# Substitutions in an antibody Fv against glutaredoxin

The target is glutaredoxin from *Venatoribacter cucullus*.

Target sequence: MKYALHYYDTCPFCQRVLAVLPDLKVPVEKRNVMQNRDWAKQQAQATGRTTVPCLLITDDNGKETWLYESADIIRYLKSR

Starting Fv, numbered sequentially along each chain: VH: QVQLVQSGGGVVQPGRSLKLSCLASGYTSTDAWMNWVKQRPGRGLEWIGRIDLEDDKLHYNQDFKDRFTISRDKSKNTLYLQMNSLRPEDTAVYYCARRSSPDMGDWGQGTLVTVSS VL: DIQMTQSPSTLSASVGDRVTITCKASENLKAPVSWYQQKPGKAPKLLIYGDYLLHTGVPSRFSGSGSGTDFTLTISSLQPDDFATYYCGQDDGTTVTFGQGTKVEVK

The predicted pose of the binder on its target:
């Protein structure tokens, strides 16, 4: 399982997720969509949405799941 | 679908107080901030402040912080703006707006406040 | 505090015109710009967020661009429904700032 968080620094909902990342048992790649617009494009093509925070979950077979909402992302990541 | 229904406006004399209401429905997430925005007749938008639906944290525009107070009642799903020591320049339409991830995507219909002798 | 200055203040245009509105920030922004449309007697409506992302239901003739201090809203072919006042806005994490508005009116 690989995890990537789409975010930007001043998004207040992104900050809720970012605050828990240091305490997690799993690594999460940080993707600042204001620094690389290709990440926002990838998200839009896959989901029809570009809102952040958004967690990209990639399984060992390369299957992608996109999870929205800071509270749901935090709950999911903490359960790992 | 999010709906913001505003009430509580009217005509008041200078120096008086008024409390505006914004009844919210159509969402369950606390991943939002509720904002108040002022617009004087024929003028632009001026942000007053906001409250975080997660923990009730408050941010204010410093121009309003001394006279205006934002609060809410979770049980009624209602946002409030308490306006004290009203002045003629407070005559405006006041909007509540919900900021989620996209930004302020949901707006109330606006409430007119007239401060006049 | 960040100041947002729009230009022009008023713009006269005809249906079919390409319309460009600019928003200049007093310093380099570290948060995205949003654009709002407002018609007389109505609440503002979100058009663009994240500098360039269309809000749900917004026609593709609207586009946003820019970075740093200079941001642009473009209407590629003005329609009758687009005569309105437009505002840029920015949320820096603690404070929301709006531009003063640009009125787009019939030429």
């Amino acid at each position: 399982m690989k995890y990537a968080l789409h975010y930007y620094d001043t998004c207040p909902f992104c900050q809720r997720v970012l605050a828990v990342l240091p305490d997690l048992k799993v690594p999460v790649e940080k993707r600042n969509v204001m620094q690389n617009r290709d990440w926002a494009k990838q998200q839009a093509q896959a989901t029809g949405r570009t809102t952040v925070p958004c967690l990209l979950i990639t399984d060992d077979n390369g299957k992608e799941t996109w999870l929205y909402e800071s509270a749901d992302i935090i709950r999911y990541l903490k359960s790992r | 679908q999010v709906q913001l229904v505003q009430s509580g406006g009217g005509v008041v004399q200078p120096g008086r107080s008024l409390k505006l209401s914004c009844l919210a429905s159509g969402y369950t997430s606390t991943d939002a901030w509720m904002n108040w925005v002022k617009q004087r007749p024929g003028r632009g938008l001026e942000w007053i402040g906001r409250i975080d639906l997660e923990d009730d944290k408050l941010h204010y525009n410093q121009d309003f912080k001394d006279r205006f107070t934002i609060s809410r009642d979770k049980s009624k799903n209602t946002l409030y703006l308490q306006m004290n020591s009203l002045r003629p320049e407070d005559t405006a339409v006041y909007y509540c707006a919900r900021r989620s991830s996209p930004d302020m995507g949901d707006w109330g219909q606006g409430t007119l406040v007239t401060v006049s002798s | 505090d960040i100041q947002m200055t729009q230009s022009p203040s008023t713009l006269s245009a005809s249906v079919g015109d390409r319309v460009t509105i600019t928003c200049k920030a007093s310093e380099n922004l570290k948060a995205p710009v949003s654009w709002y449309q407002q018609k007389p007697g109505k609440a503002p409506k979100l058009l663009i967020y994240g500098d360039y992302l269309l809000h749900t239901g917004v026609p593709s003739r609207f586009s946003g661009s820019g970075s740093g201090t200079d941001f642009t809203l473009t209407i590629s072919s003005l329609q009758p429904d687009d005569f309105a006042t437009y505002y840029c806005g920015q949320d820096d994490g603690t404070t929301v700032t709006f531009g003063q508005g640009t009125k787009v009116e019939v030429k």

All structures and binding effects described here are computed, and none has been measured.

## Trial 1: VH E54D/S101N

VH Glu54 (CDR-H2) packs against target Arg16, and VH Ser101 (CDR-H3) hydrogen-bonds to the backbone of target Val52. With both replaced, predicted binding is essentially unchanged. Asp54 still meets Arg16, while Asn101 trades the hydrogen bond for contact with target Thr51. The starting Fv remains the parent sequence, the best so far, on which each trial builds.

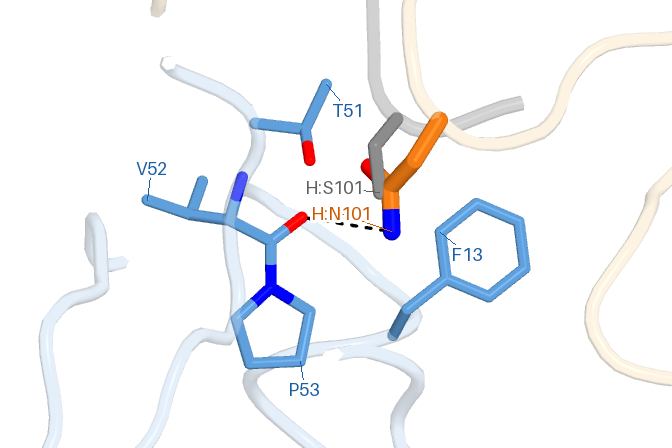
VH S101N near target Phe13, Thr51, Val52 and Pro53, with the old side chain gray, the new one orange and target residues blue. Here and below, any dashes link polar atoms that lie close in one sampled model; some don't hold up in repeat predictions, and the text doesn't count them.

## Trial 2: VL P32L/L53N

VL Pro32 (CDR-L1) rests on target Tyr8 and Met34, and VL Leu53 (CDR-L2) on target Thr50. Predicted affinity falls with this pair. The variant has no reliable pose, so losing proline's rigidity or leucine's nonpolar contact are only possible explanations.

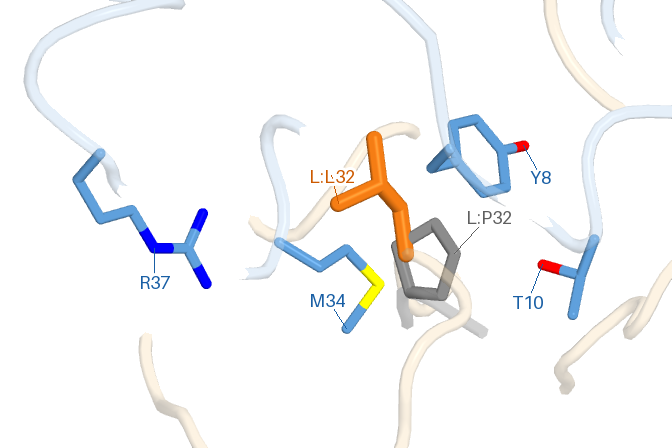
VL P32L with target Tyr8, Thr10, Met34 and Arg37.

## Trial 3: VH A32Y and VL A31Q

VH Ala32 (CDR-H1) only grazes target Phe13, while VL Ala31 (CDR-L1) lies against target Thr10. Computed binding goes down when both are enlarged. The complex cannot be modelled with confidence; one site may lack room for its new side chain.

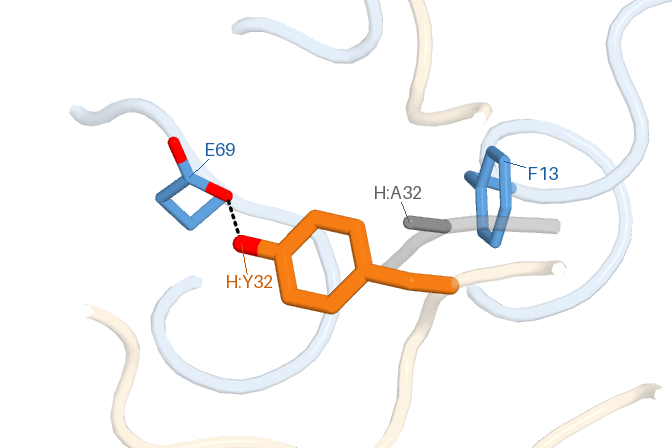
VH A32Y beside target Phe13 and Glu69.

## Trial 4: VH E54L and VL Y52W

VH Glu54 lies along target Arg16, and VL Tyr52 (CDR-L2) along target Arg37. Predicted binding is stronger, and the variant becomes the parent sequence. Leu54 and Trp52 keep the same partners, and VH Asp31 gains contact with target Glu69. Leucine may suit arginine's aliphatic stem, and an indole offers arginine a broader face, but the two contributions cannot be separated.

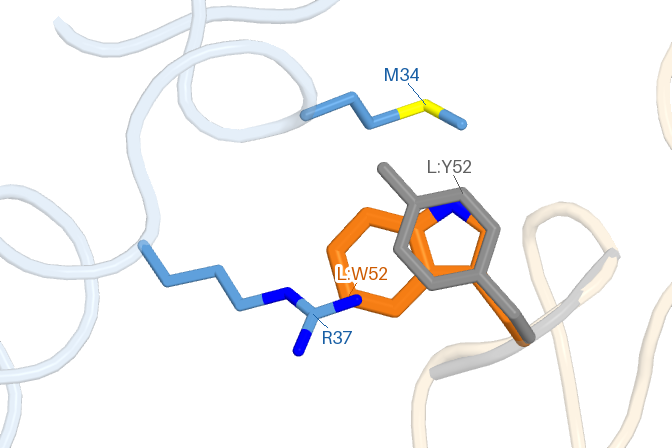
VL Y52W with target Met34 and Arg37, the earlier binder superimposed on the variant's pose.

## Trial 5: VH A32Y/L54Q

VH Ala32 sits at the edge of target Phe13, and VH Leu54 contacts target Arg16. Here predicted affinity falls, and no dependable pose emerges. Both variants carrying Tyr32 behave this way, which suggests that the position has little room for a ring.

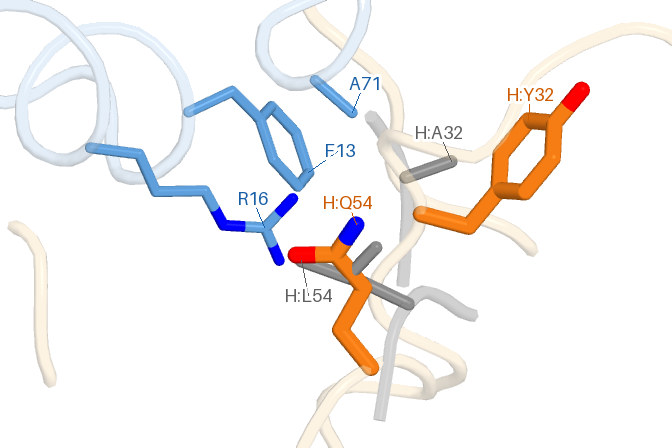
VH A32Y/L54Q near target Phe13, Arg16 and Ala71.

## Trial 6: VH L54Q/P102Q

Glutamine replaces both VH Leu54, against target Arg16, and VH Pro102 (CDR-H3), against target Thr51. Computed binding holds about level, and the parent sequence is kept. Both contacts persist, with added hydrogen bonds from Gln54 to Arg16 and from Gln102 to target Thr50. The cost of desolvating the amides may offset these bonds. Tolerance of Gln54 here further implicates Tyr32 in trial 5.

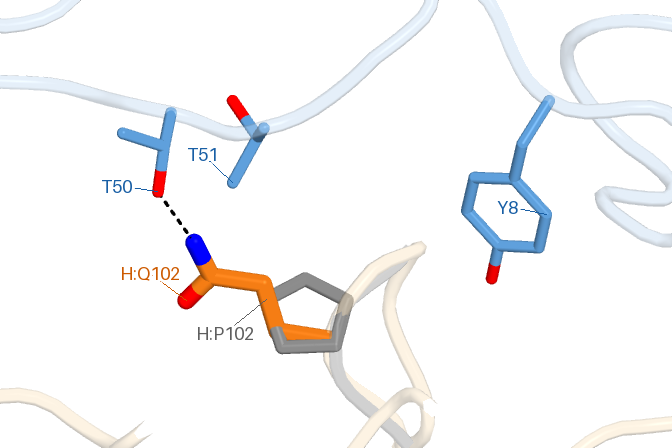
VH P102Q with target Tyr8, Thr50 and Thr51.

## Trial 7: VH T30V/D31E

In CDR-H1, the backbone of VH Thr30 hydrogen-bonds to target Arg16. VH Asp31 forms a salt bridge with Arg16, hydrogen-bonds to the side chain and backbone of target Ser70, and touches Phe13 and the like-charged Glu69. Predicted binding is weaker with these substitutions. Glu31 reproduces the aspartate's contacts, whereas Val30 has no stable partner. The lost backbone bond may matter, although strain in the longer acid is also possible.

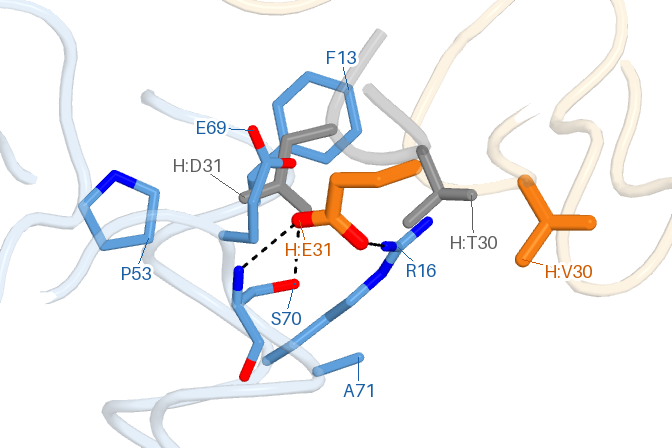
VH T30V/D31E among target Phe13, Arg16, Pro53, Glu69, Ser70 and Ala71.

## Trial 8: VH D31R/S100L

This trial reverses the charge of VH Asp31, the partner of target Arg16 and Ser70, and enlarges VH Ser100 (CDR-H3), which brushes target Phe13. Predicted affinity falls sharply. The pose is uncertain, but an arginine at 31 would plausibly repel Arg16 and disrupt the bonds to Ser70. Leu100 may also contribute.

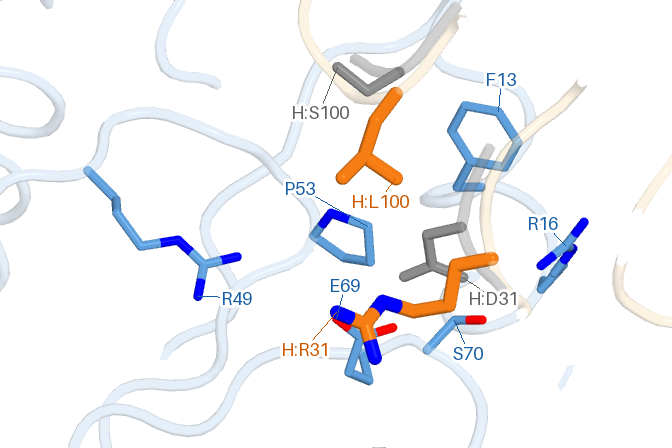
VH D31R/S100L, overlaid on the parent's pose, with target Phe13, Arg16, Arg49, Pro53, Glu69 and Ser70.

## Trial 9: VH T30E/D31Y/S101V

VH Thr30 and Asp31 both engage target Arg16. VH Ser101 now hydrogen-bonds through its backbone to target Tyr8, and also touches and bonds to target Val52. With all three replaced, computed binding goes down steeply and the model cannot place the Fv reliably. Removing polar anchors from two loops at once is a likely cause.

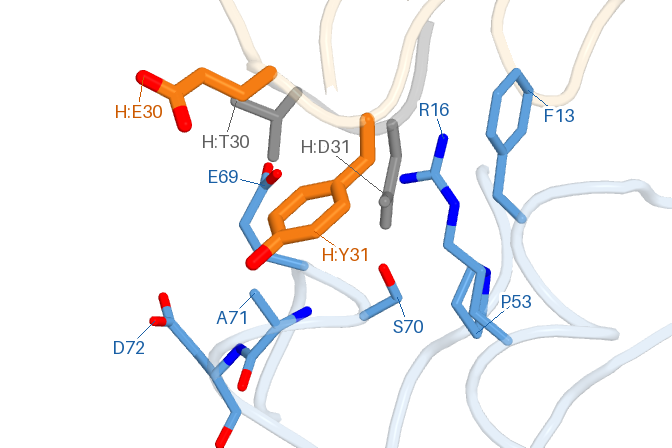
VH T30E/D31Y, overlaid on the parent's pose, with target Phe13, Arg16, Pro53, Glu69, Ser70, Ala71 and Asp72.

## Trial 10: VH D31Y/L54D and VL W52Y

VH Asp31 and Leu54 flank target Arg16, and VL Trp52 covers target Arg37. Predicted binding is much weaker, again without a trustworthy pose. Asp54 and Tyr52 were tolerated together in trial 1, so the bulky, uncharged Tyr31 is the main suspect, though the gains of trial 4 are also surrendered.

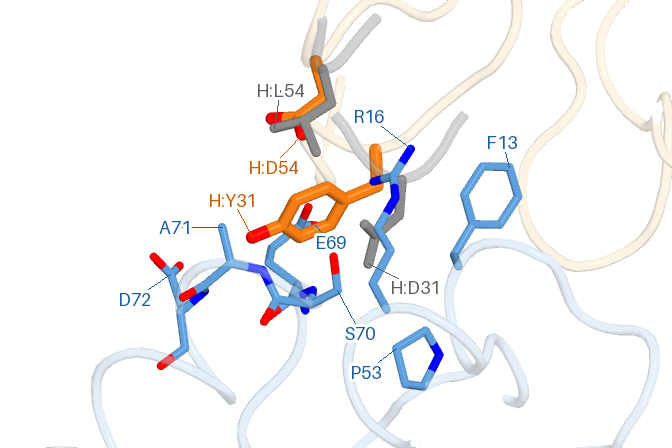
VH D31Y/L54D, overlaid on the parent's pose, with target Phe13, Arg16, Pro53, Glu69, Ser70, Ala71 and Asp72.

## Trial 11: VH S101G and VL G50A

VH Ser101 bonds to target Tyr8 and Val52, while VL Gly50 (CDR-L2) scarcely reaches target Met34. Predicted affinity falls. Ala50 packs against Tyr8 and Met34, but Gly101 keeps only faint contacts. The pose shifts: VH Arg98 gains a salt bridge to target Glu69, while VH Ser29 and Thr30 lose their hydrogen bonds. A more flexible, less anchored CDR-H3 may outweigh the new packing.

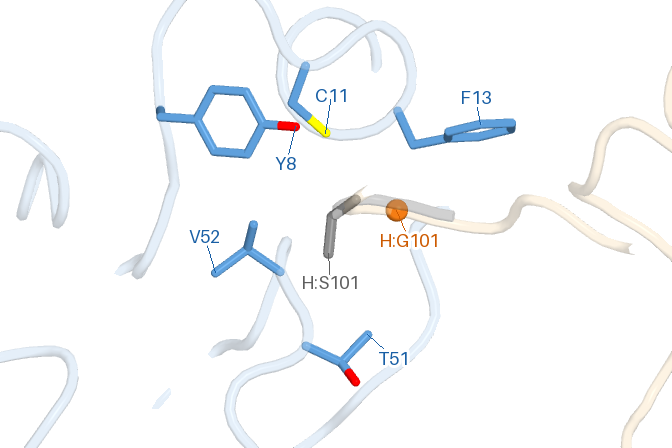
VH S101G with target Tyr8, Cys11, Phe13, Thr51 and Val52.

## Trial 12: VH L54A and VL Y49F

VH Leu54 packs against target Arg16, and the framework residue VL Tyr49 is in only marginal contact with target Thr50. Computed binding goes down. Phe49 settles against target Tyr8 and Thr50, but Ala54 hardly reaches Arg16, and VH Asp31 exchanges its bond to the target Ser70 backbone for one to Ala71. Alanine is probably too short to cover the arginine.

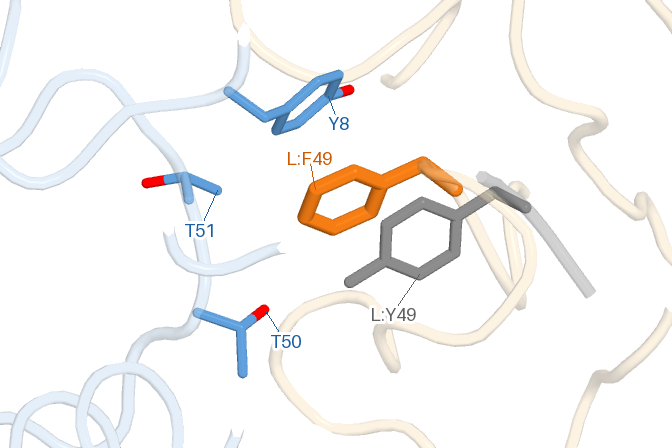
VL Y49F beside target Tyr8, Thr50 and Thr51.

## Trial 13: VH L54Q/R99V

VH Leu54 contacts target Arg16, and VH Arg99 (CDR-H3) lies across target Pro12 and Phe13. The variant's predicted binding is weaker. Gln54 again hydrogen-bonds to Arg16, but Val99 reaches only Phe13, and VH Ser29 and Thr30 lose their hydrogen bonds. Since Gln54 was tolerated in trial 6, the shorter reach of valine is the likelier cause.

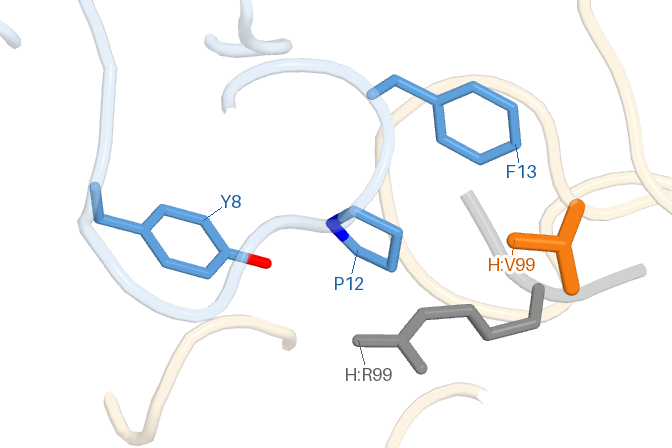
VH R99V with target Tyr8, Pro12 and Phe13.

## Trial 14: VH S29K and VL Y49S

VH Ser29 (CDR-H1) hydrogen-bonds to target Glu69, and VL Tyr49 skims target Thr50. Predicted affinity rises substantially, making this variant the parent sequence. Ser49 hydrogen-bonds to Thr50, while Lys29 only brushes Glu69. VH Asp55 takes over the Arg16 salt bridge from Asp31, whose backbone now bonds to Glu69, and VH Thr30 and Ser101 lose their bonds to Arg16 and Val52. A positive charge near acidic Glu69 and Asp72 may help, but the contacts do not fully explain so large a change.

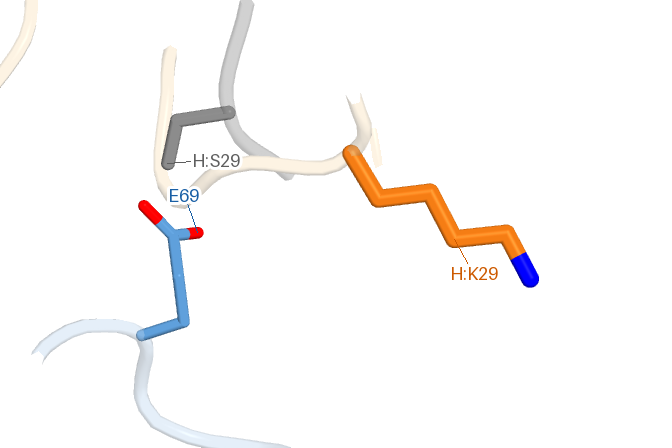
VH S29K next to target Glu69.

## Trial 15: VH D31S and VL D51N

VH Asp31 hydrogen-bonds to target Ser70 and Glu69, and VL Asp51 (CDR-L2) forms a salt bridge with target Arg37. Without these acids, computed binding goes down markedly. Ser31 makes only glancing contacts, Asn51 has no lasting partner, and the pose shifts, breaking the bridge from VH Asp55 to target Arg16. Both substitutions could contribute, though every variant lacking an acid at VH 31 has fared similarly.

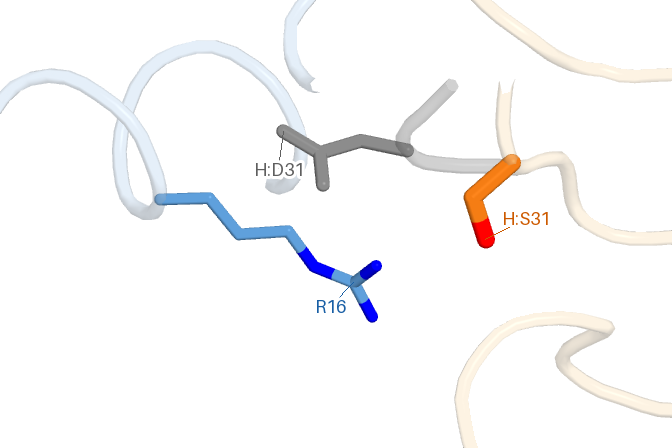
VH D31S near target Arg16, the earlier binder superimposed on the variant's pose.

## Trial 16: VL A31H/G50F/H55Q

VL Ala31 now touches target Tyr8, VL Gly50 grazes target Arg37 and Thr50, and VL His55 (CDR-L2) has no consistent partner. Predicted binding is stronger, and all three substitutions enter the parent sequence. His31 packs against and hydrogen-bonds to target Thr10, Phe50 meets target Tyr8, Val33 and Met34, and Gln55 bonds to Thr50. VH Thr30 and Asp31 regain Arg16 as VH Asp55 releases it, while VL Ser49 and Asp51 lose their links to Thr50 and Arg37. Covering the hydrophobic patch and pairing with the threonines may both help; no substitution is isolated.

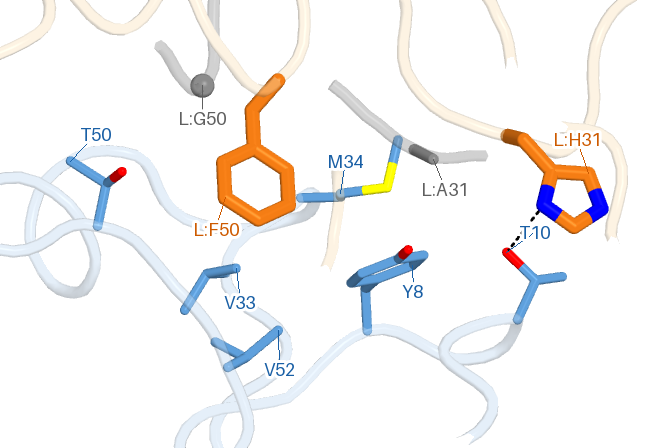
VL A31H/G50F with target Tyr8, Thr10, Val33, Met34, Thr50 and Val52.

## Trial 17: VH S100G and VL H31K

VH Ser100 now rests against target Thr51, and VL His31 hydrogen-bonds to target Thr10. Predicted affinity falls by a wide margin. Gly100 loses Thr51, and Lys31 touches Thr10 without bonding to it. Backbone hydrogen bonds from VL Lys30 to Thr10 and from VH Thr30 to target Arg16 also disappear. A looser CDR-H3 and the missing imidazole are both plausible causes.

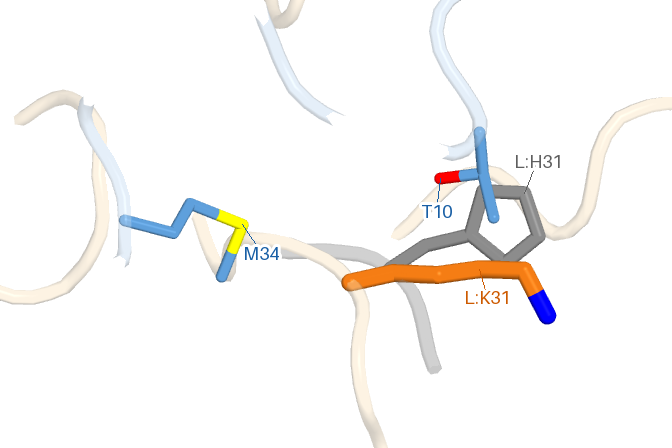
VL H31K beside target Thr10 and Met34.

## Final design

The best design is that of trial 16, carrying VH S29K/E54L and VL A31H/Y49S/G50F/Y52W/H55Q. Its predicted binding is much stronger than that of the starting Fv, and its interface is modelled with confidence.

Final sequence: VH: QVQLVQSGGGVVQPGRSLKLSCLASGYTKTDAWMNWVKQRPGRGLEWIGRIDLLDDKLHYNQDFKDRFTISRDKSKNTLYLQMNSLRPEDTAVYYCARRSSPDMGDWGQGTLVTVSS VL: DIQMTQSPSTLSASVGDRVTITCKASENLKHPVSWYQQKPGKAPKLLISFDWLLQTGVPSRFSGSGSGTDFTLTISSLQPDDFATYYCGQDDGTTVTFGQGTKVEVK

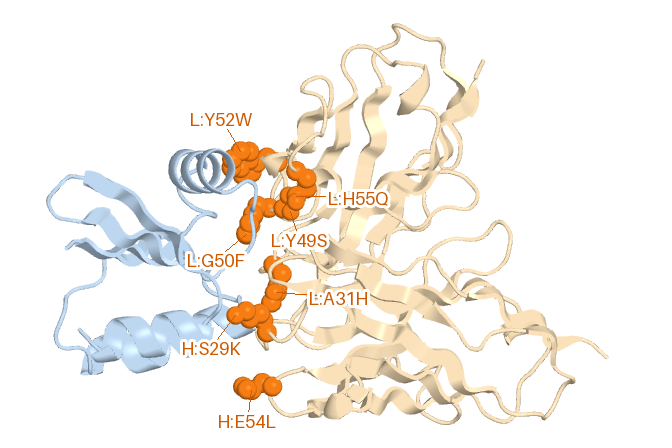
The final complex, with the target pale blue, the Fv pale orange and side chains that differ from the start as orange spheres.

## What the predictions favor

Around target Arg16 and Ser70, the predictions favor aspartate at VH 31, supported by VH Thr30 and Asp52, with a side chain at VH 54 long enough to lie along the arginine. Nearby, VH Lys29 complements the target's acids, touching Glu69 and forming a salt bridge with Asp72 in the final model. Target Pro12 and Phe13 are covered by VH Trp33 and the long Arg99, while the small VH Ser100 and Ser101 fit against target Thr51 and Val52.

In VL, the predictions favor rings on the target's nonpolar surfaces: Pro32 and Phe50 at the patch formed by Tyr8, Val33 and Met34, and Trp52 against Arg37, Ala40 and Lys41. Target Thr10 and Thr50 suit hydrogen-bonding partners, here VL His31 and Gln55, and small VL Ser49 belongs to the pair with the largest predicted gain.

The predictions most consistently disfavor removing the acid at VH 31. They also argue against tyrosine at VH 32, glycine at VH 100 or 101, valine at VH 99, alanine at VH 54, and lysine or glutamine at VL 31. Because every trial combines substitutions, these single-position preferences remain inferences.